We begin with a nanobody modelled against ribosome-binding factor A from an unclassified Spirochaetota bacterium. Every structure and binding effect here is a prediction, and nothing has been measured.

The target: MDYRTQKLEELIKEKLSLLLVKGLKDPRLLDSFITILDVKLARDGRSAKVIISVIGSEKEKSDAIRGFESARGFIQMKIGKELRVKYIPHLYFQLDDETEDRVRLVHRLIELERGEE

The starting nanobody: QVQLVESGGGSVQPGGSLRLSCVVSGYTSGITKIGWFRQVPGKGLEWVSGINLVRDATYYADSVKGRFTISQDNAKNTVYLQMNSLKPEDTAMYYCAAQRWDRRLGTFVNYWGKGTQVTVSS

Predicted starting complex, target first:
């Protein structure tokens, strides 16, 4: 694994976690315990998977994903300013393995509505 | 290390009240949230209520709004959950938990108490 890639992944993880502390205002991100478990950058560096843990029921988990999706543009702008990279990767938010199928279905439906690939 | 000790659980009839306490001690610098979760045997954890210490705000799950009140007493390092109008559905093991931002690790660390049983039955 490229050492620079691993460092960028860890930096994104840290900066996103700090935004959860005091930079994000969506109430769906404020009421349960959310942890950024991992960030996996794509080989071309244009996208990243963000794996999150949400402690709670399916409602808290679904709300968290929707909150991150709603705040994606803001998150990418804030992190991009701090990282001094040519491109901030597009962030895809996923729950840990036990709820991954629900997250993928939601993301697929969003992409179809927007025509994004 | 953060330590959480719950107390105040017990058995009550439907419509009754209980007050849970959570004493917080140890290395408490960086705690951002303290809250209550519950678990019925064979089911996953359910978030009940929490205090967000950074935003100075309290939050409740829809199933307990209007019946439960979370509060804190900083002088005693204690968080309370006042549970009124209890229903059989509230029967569960109740856990106090804290989330701390660890500057060295660059991530959140969660801490859990051992739980206190609440049983609501006629």
């Amino acid at each position: 694994m490229d050492y620079r890639t691993q460092k960028l992944e860890e930096l994104i993880k840290e900066k996103l976690s700090l935004l959860l502390v005091k930079g994000l205002k969506d109430p769906r991100l404020l009421d349960s315990f959310i942890t950024i478990l991992d960030v996996k950058l794509a080989r071309d560096g244009r996208s990243a998977k963000v794996i999150i843990s949400v402690i709670g029921s399916e409602k808290e988990k679904s709300d968290a994903i929707r909150g991150f999706e709603s705040a994606r543009g803001f998150i990418q702008m804030k992190i991009g300013k701090e990282l001094r990279v040519k491109y901030i990767p597009h962030l895809y938010f996923q729950l840990d393995d036990e709820t991954e199928d629900r997250v993928r279905l939601v993301h697929r439906l969003i992409e179809l509505e927007r025509g994004e690939e | 290390q953060v330590q959480l000790v719950e107390s105040g659980g017990g058995s009550v009839q439907p419509g009754g009240s209980l007050r849970l306490s959570c004493v917080v001690s140890g290395y408490t610098s960086g705690i951002t949230k303290i809250g209550w979760f519950r678990q019925v045997p064979g089911k996953g954890l359910e978030w009940v209520s929490g205090i967000n210490l950074v935003r100075d705000a309290t939050y409740y799950a829809d199933s307990v709004k209007g019946r439960f009140t979370i509060s804190q007493d900083n002088a005693k390092n204690t968080v309370y959950l006042q549970m009124n109008s209890l229903k059989p559905e509230d029967t569960a093991m109740y856990y106090c938990a804290a989330q701390r931002w660890d500057r060295r690790l660059g991530t959140f660390v969660n801490y859990w108490g051992k739980g206190t049983q609440v049983t609501v039955s006629s």

Numbering runs sequentially along each chain, without an antibody scheme, and residues are the binder's unless I assign them to the target.

Look first at target F33, a loop residue surrounded by the binder's K33, F37, A97 and Q99. From CDR3, W101 and F108 lie against the helix carrying target S17 and V21. CDR2 meets target L30, while framework residues F37 and W112 cover target I55. This design is our current lead.

## Mutant 1

We try R55V, W101I and F108I together, and predicted binding is essentially unchanged. Valine gives up arginine's hold on target L24 and L30. The two isoleucines touch less of the helix than the aromatics did, but both meet target V21, which may compensate. We keep the starting design.

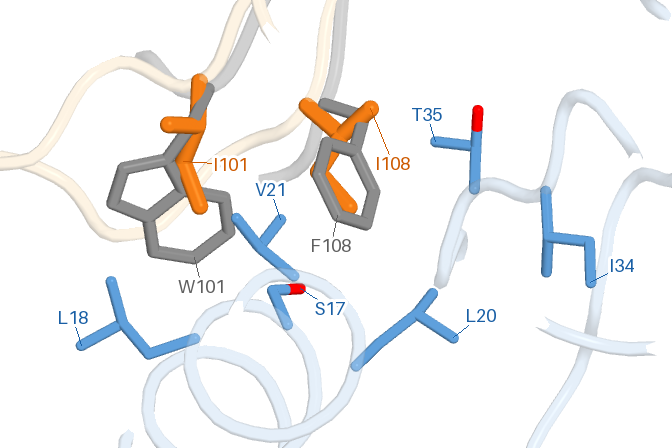
F108I and W101I beside target S17, L18, L20, V21 and T35, with old side chains gray, new ones orange and the target blue. Dashes in these pictures mark polar contacts in a single prediction; a bond that most other predictions lack is treated as absent in the text.

## Mutant 2

A97W, at the base of CDR3, is strongly disfavored by the calculation. Alanine's methyl group rests against target F33, whereas the mutant cannot be placed reliably. Perhaps there is no room for an indole ring.

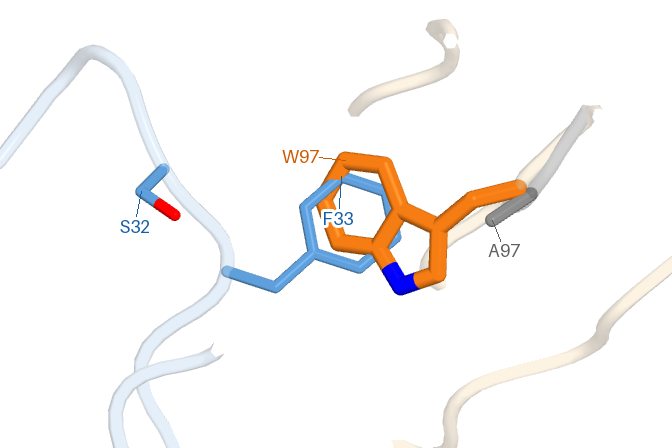
A97W laid onto the earlier pose, beside target S32 and F33.

## Mutant 3

In CDR1, G35R brings a large predicted loss. Glycine only grazes target F33; arginine adds hydrogen bonds to the backbone of target D31 and I55, and a salt bridge to target E60. But W47 loses target D31, and V54 loses target V21. Burying a bulky charge may cost more than the new bonds repay.

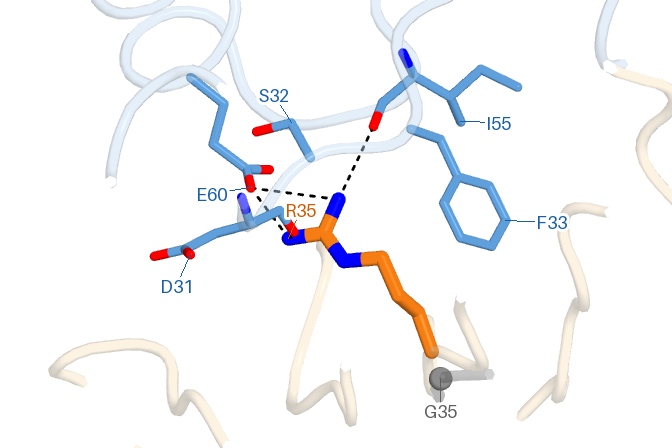
G35R among target D31, S32, F33, I55 and E60.

## Mutant 4

With K33R, A97L and A98L, predicted binding is weaker. L97 reaches target I55, but L98 finds no lasting partner, and R33 lacks lysine's hydrogen bond to the target L30 backbone. W47 also loses its bond to target D31. Those missing bonds could matter, though we cannot separate the edits.

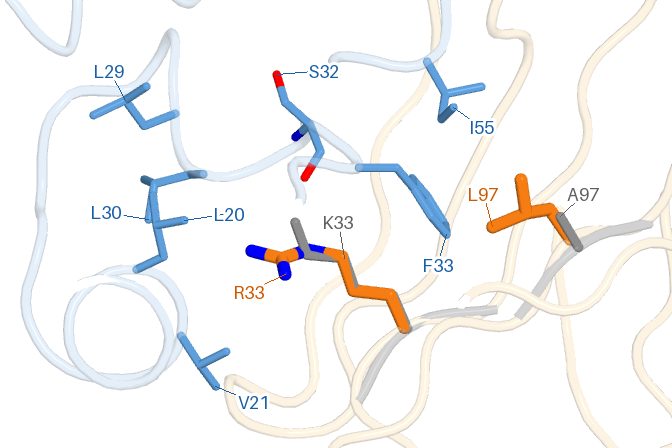
K33R and A97L near target L30, S32, F33 and I55.

## Mutant 5

F108W comes out far behind in the prediction. This CDR3 phenylalanine fits against target S17, L20, V21 and T35. Tryptophan yields no trustworthy pose, so crowding against the helix is only an inference.

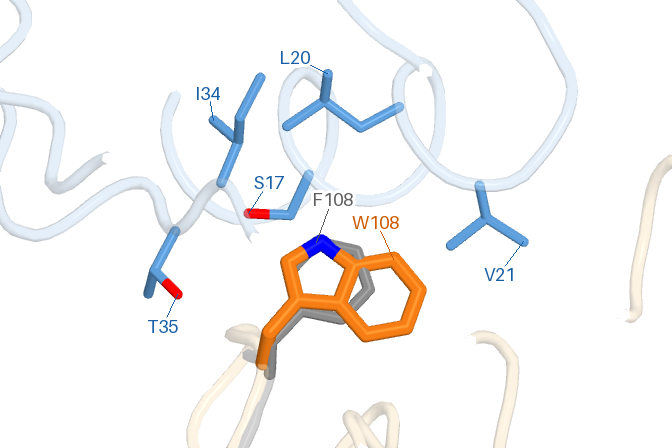
F108W laid onto the earlier pose, beside target S17, L20, V21 and T35.

## Mutant 6

The CDR3 edits W101E, G106K and N110V are computed to be highly unfavorable. K106 gains a salt bridge to target E14, and V110 settles against target F33 and I55. However, E101 loses nearly all of tryptophan's helix contact, and Q99 and F108 release target T35. Putting a charge beside the greasy target L18 may contribute.

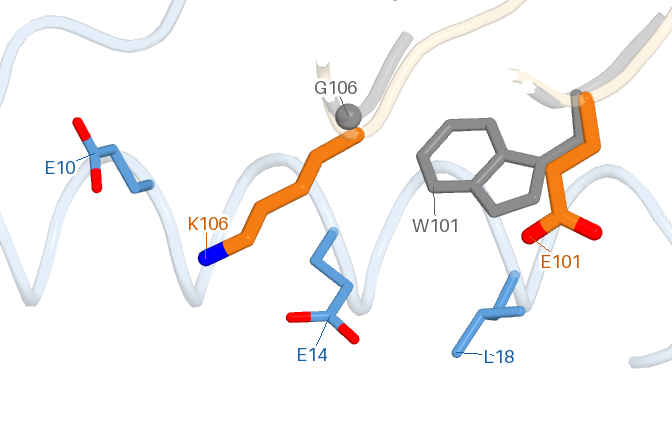
G106K and W101E beside target E10, E14 and L18.

## Mutant 7

In CDR2, T58I is favored by the calculation. Neither threonine nor isoleucine touches the target consistently. A backbone hydrogen bond appears between framework L45 and target S57, but the local contacts don't explain the gain. We carry T58I forward in the current lead.

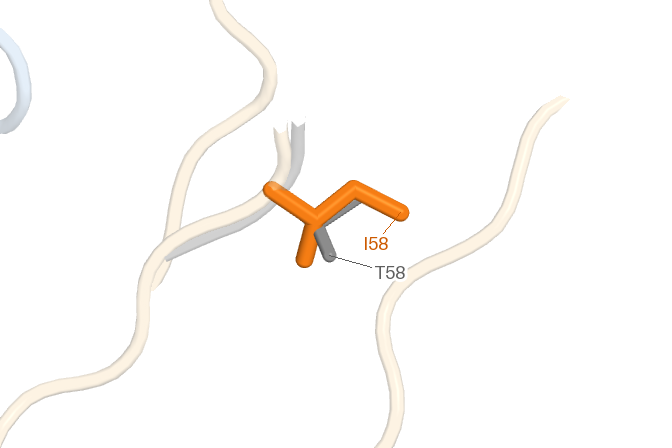
T58I, with no target residue near enough to draw.

## Mutant 8

Combining R55L, A98W and Q99F makes predicted binding much weaker. In the current lead, R55 hydrogen-bonds to the backbone of target V21 and L24, and Q99 bonds to target I34 and T35. Their replacements cannot make such side-chain bonds, and W98 adds bulk. Without a dependable pose, the cause stays open.

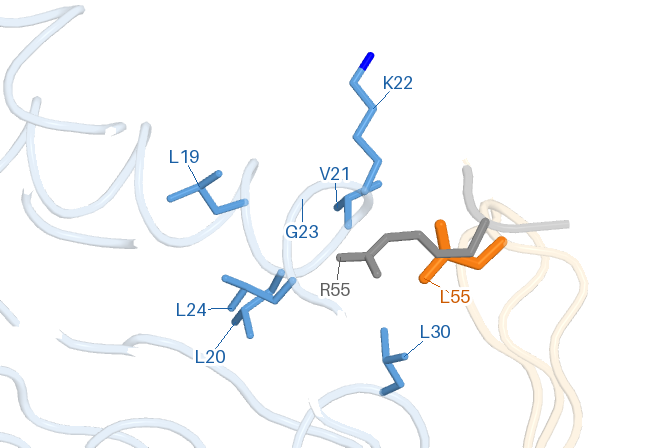
R55L near target V21, L24 and L30.

## Mutant 9

V54N, in CDR2, gives a predicted loss. Valine nestles against target V21 and K22, while asparagine merely brushes the first of them. This patch of helix seems to prefer a nonpolar partner.

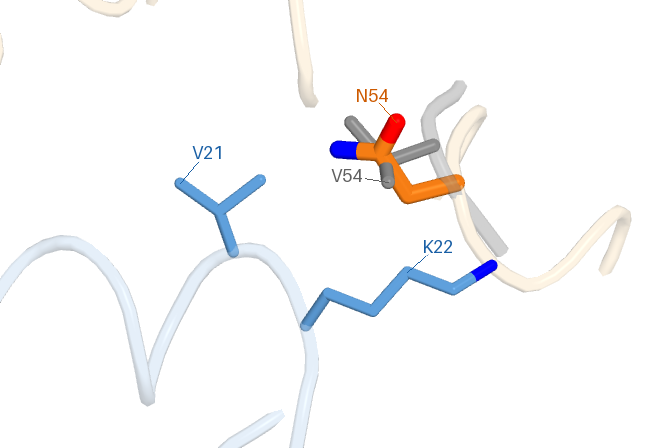
V54N beside target V21 and K22.

## Mutant 10

F108L comes out ahead in the prediction. Leucine keeps target V21 but gives up target S17, L20 and T35, and the L45 bond to target S57 disappears. The contacts alone don't explain this; a smaller hydrophobic side chain may simply fit with less strain. F108L joins T58I in the current lead.

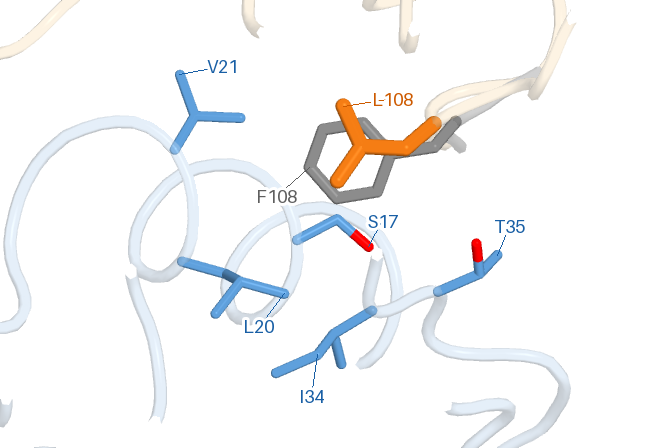
F108L beside target S17, L20, V21 and T35.

## Mutant 11

The calculation heavily disfavors N52Y, Y59V and Q99M together. Methionine stays against target F33 but loses glutamine's hydrogen bonds to the target strand at I34 and T35. Y52 bonds to the backbone of target D31 instead of L30, and V59 leaves target L30. The pose also shifts, so the damage may be shared.

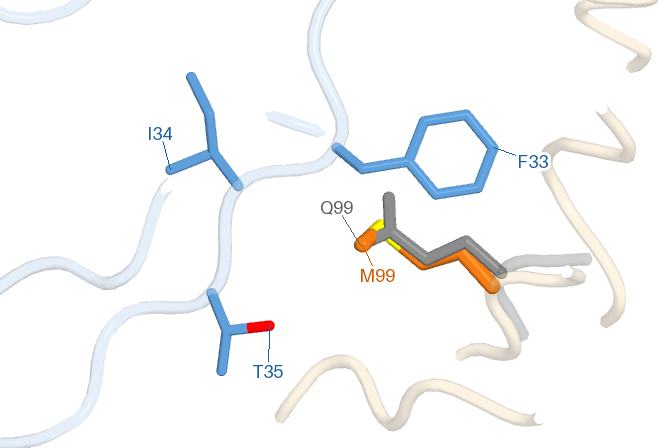
Q99M beside target F33, I34 and T35.

## Mutant 12

I34T, in the binder's CDR1, leaves the prediction about level. Both side chains scarcely reach target F33, which may be why a polar one is tolerated. L108 picks up target L20, but the current lead stands.

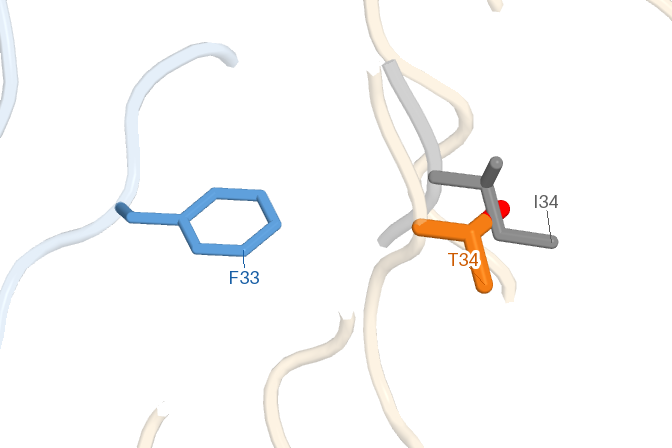
I34T near target F33.

## Mutant 13

For I34L, N52D and R55L, the calculation shows no clear preference. The backbone of target V21, L24 and L30 loses its hydrogen bonds from CDR2, although L55 still leans on target L30. L34 remains peripheral. New framework contacts, L45 with target I55 and W47 with target S32, may offset the losses. We keep none of these edits.

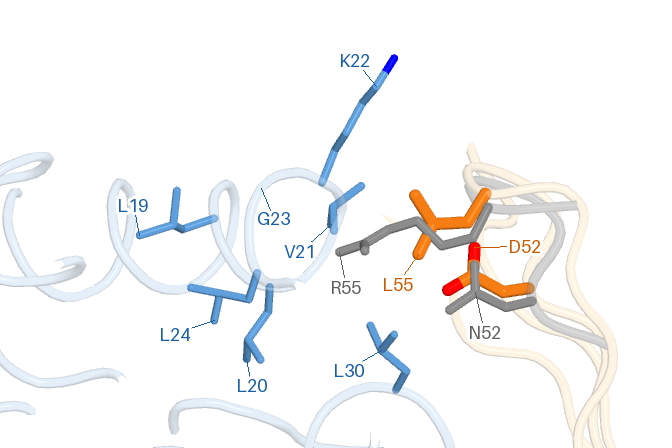
R55L and N52D near target V21, L24 and L30.

## Mutant 14

A large predicted loss follows K33Y, I34Y and G106T. Y33 still touches target F33, but lysine's bonds to the backbone of target L30 and S32 vanish, as do neighboring bonds from W47 and N52. Y34 has no stable contact, and T106 meets target E14. The broken polar network is a plausible cause.

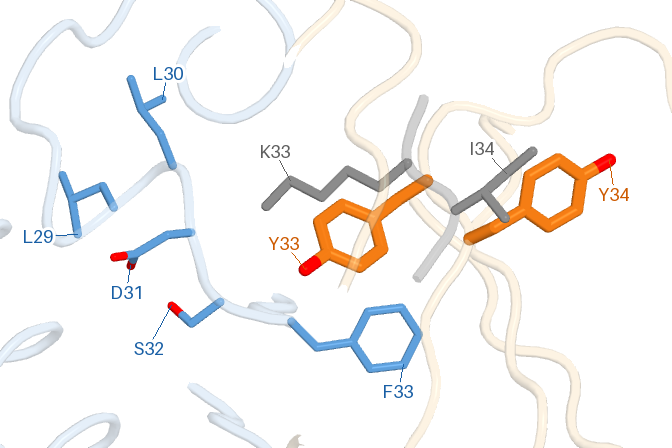
K33Y and I34Y beside target L29 through F33.

## Mutant 15

I34F is computed to be roughly neutral. Like isoleucine, phenylalanine only skims target F33. Q99 loses its bond to target T35, suggesting that this bond alone is dispensable. The current lead stays.

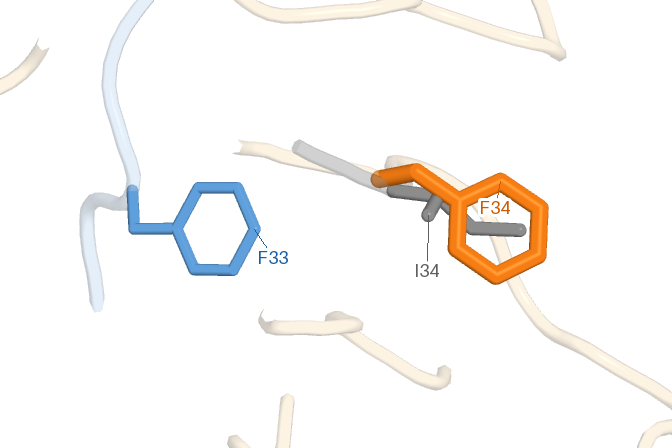
I34F near target F33.

## Mutant 16

With I34L, R55H and L105H, predicted binding is stronger. H55 keeps contact with target L30 without arginine's backbone bonds, while L34 hardly touches the target and H105 has no regular partner. Elsewhere, K33, L45 and W47 gain packing against target L30, I55 and S32, respectively, though W47 loses its bond to target D31 and W101 leaves target E14. The interface may be settling more snugly, but no single edit earns the credit. All three enter the current lead.

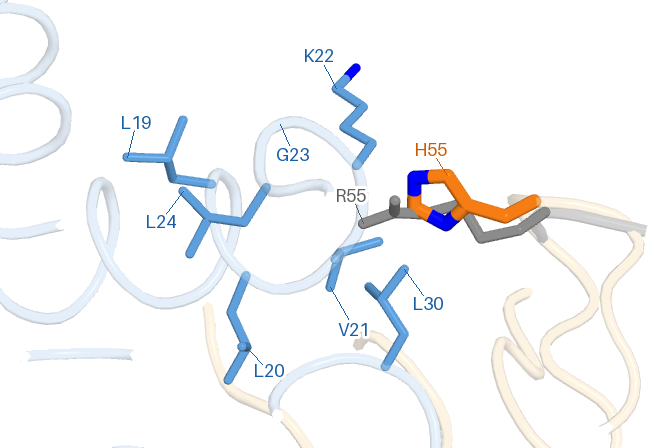
R55H near target V21, L24 and L30.

## Mutant 17

L34T, Q99R and L108F together fall far behind in the prediction. No reliable pose emerges. Threonine at 34 was tolerated earlier, and phenylalanine at 108, facing target V21, reverses a predicted gain. I also suspect that arginine fits poorly where glutamine bonds to target I34 and T35, but that edit is never tested alone.

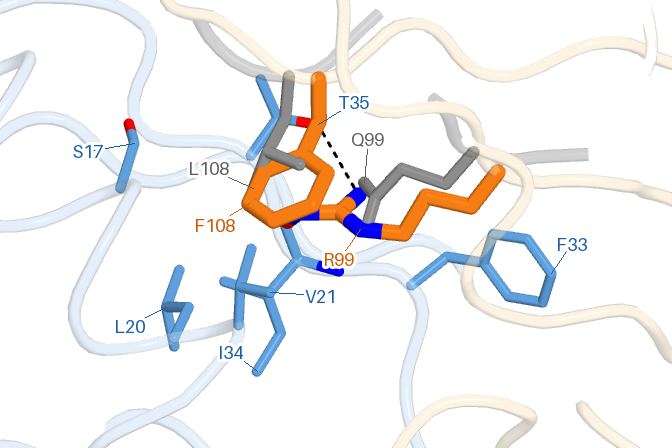
Q99R and L108F near target S17, L20, V21, F33, I34 and T35.

## What this target wants

The best design overall is mutant 16, carrying I34L, R55H, T58I, L105H and F108L. Its predicted binding is far stronger than the starting design's, and its interface is modelled with confidence.

Its sequence: QVQLVESGGGSVQPGGSLRLSCVVSGYTSGITKLGWFRQVPGKGLEWVSGINLVHDAIYYADSVKGRFTISQDNAKNTVYLQMNSLKPEDTAMYYCAAQRWDRRHGTLVNYWGKGTQVTVSS

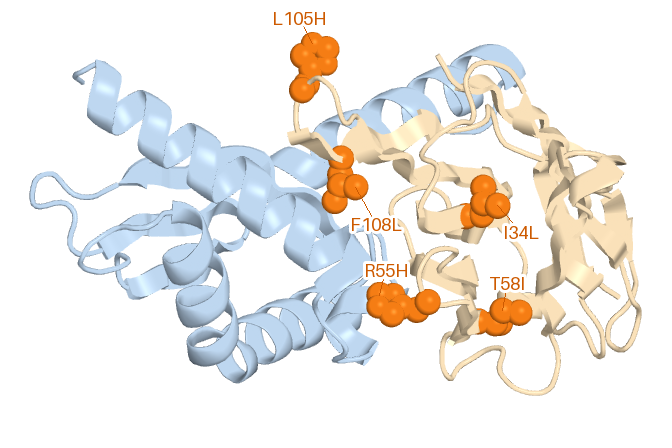
The final complex, with the target pale blue, the binder pale orange and the changed side chains as orange spheres.

The predictions favor a close fit around target F33, supplied by K33, aromatic F37, small A97 and Q99. Beside it, they favor hydrogen bonds to the target's backbone: lysine at 33 for target S32, and glutamine at 99 for target I34. Every mutant replacing either falls behind, though always with other edits present.

Along the helix around target V21, the preference is for nonpolar surface: valine at 54, leucine rather than an aromatic at 108, and probably a hydrophobic residue at 101. Hydrophobic framework residues F37, L45 and W112 cover target I55, while N52, H55 and Y59 meet target L30. Positions 34 and 55 accept some variety, and isoleucine at 58 is favored without direct contact.

The calculations argue against bulk at 35, tryptophan at 97 or 108, and asparagine at 54. They also caution us against chasing contacts, since both mutants that add a salt bridge show large predicted losses, and both give up existing interactions along the way.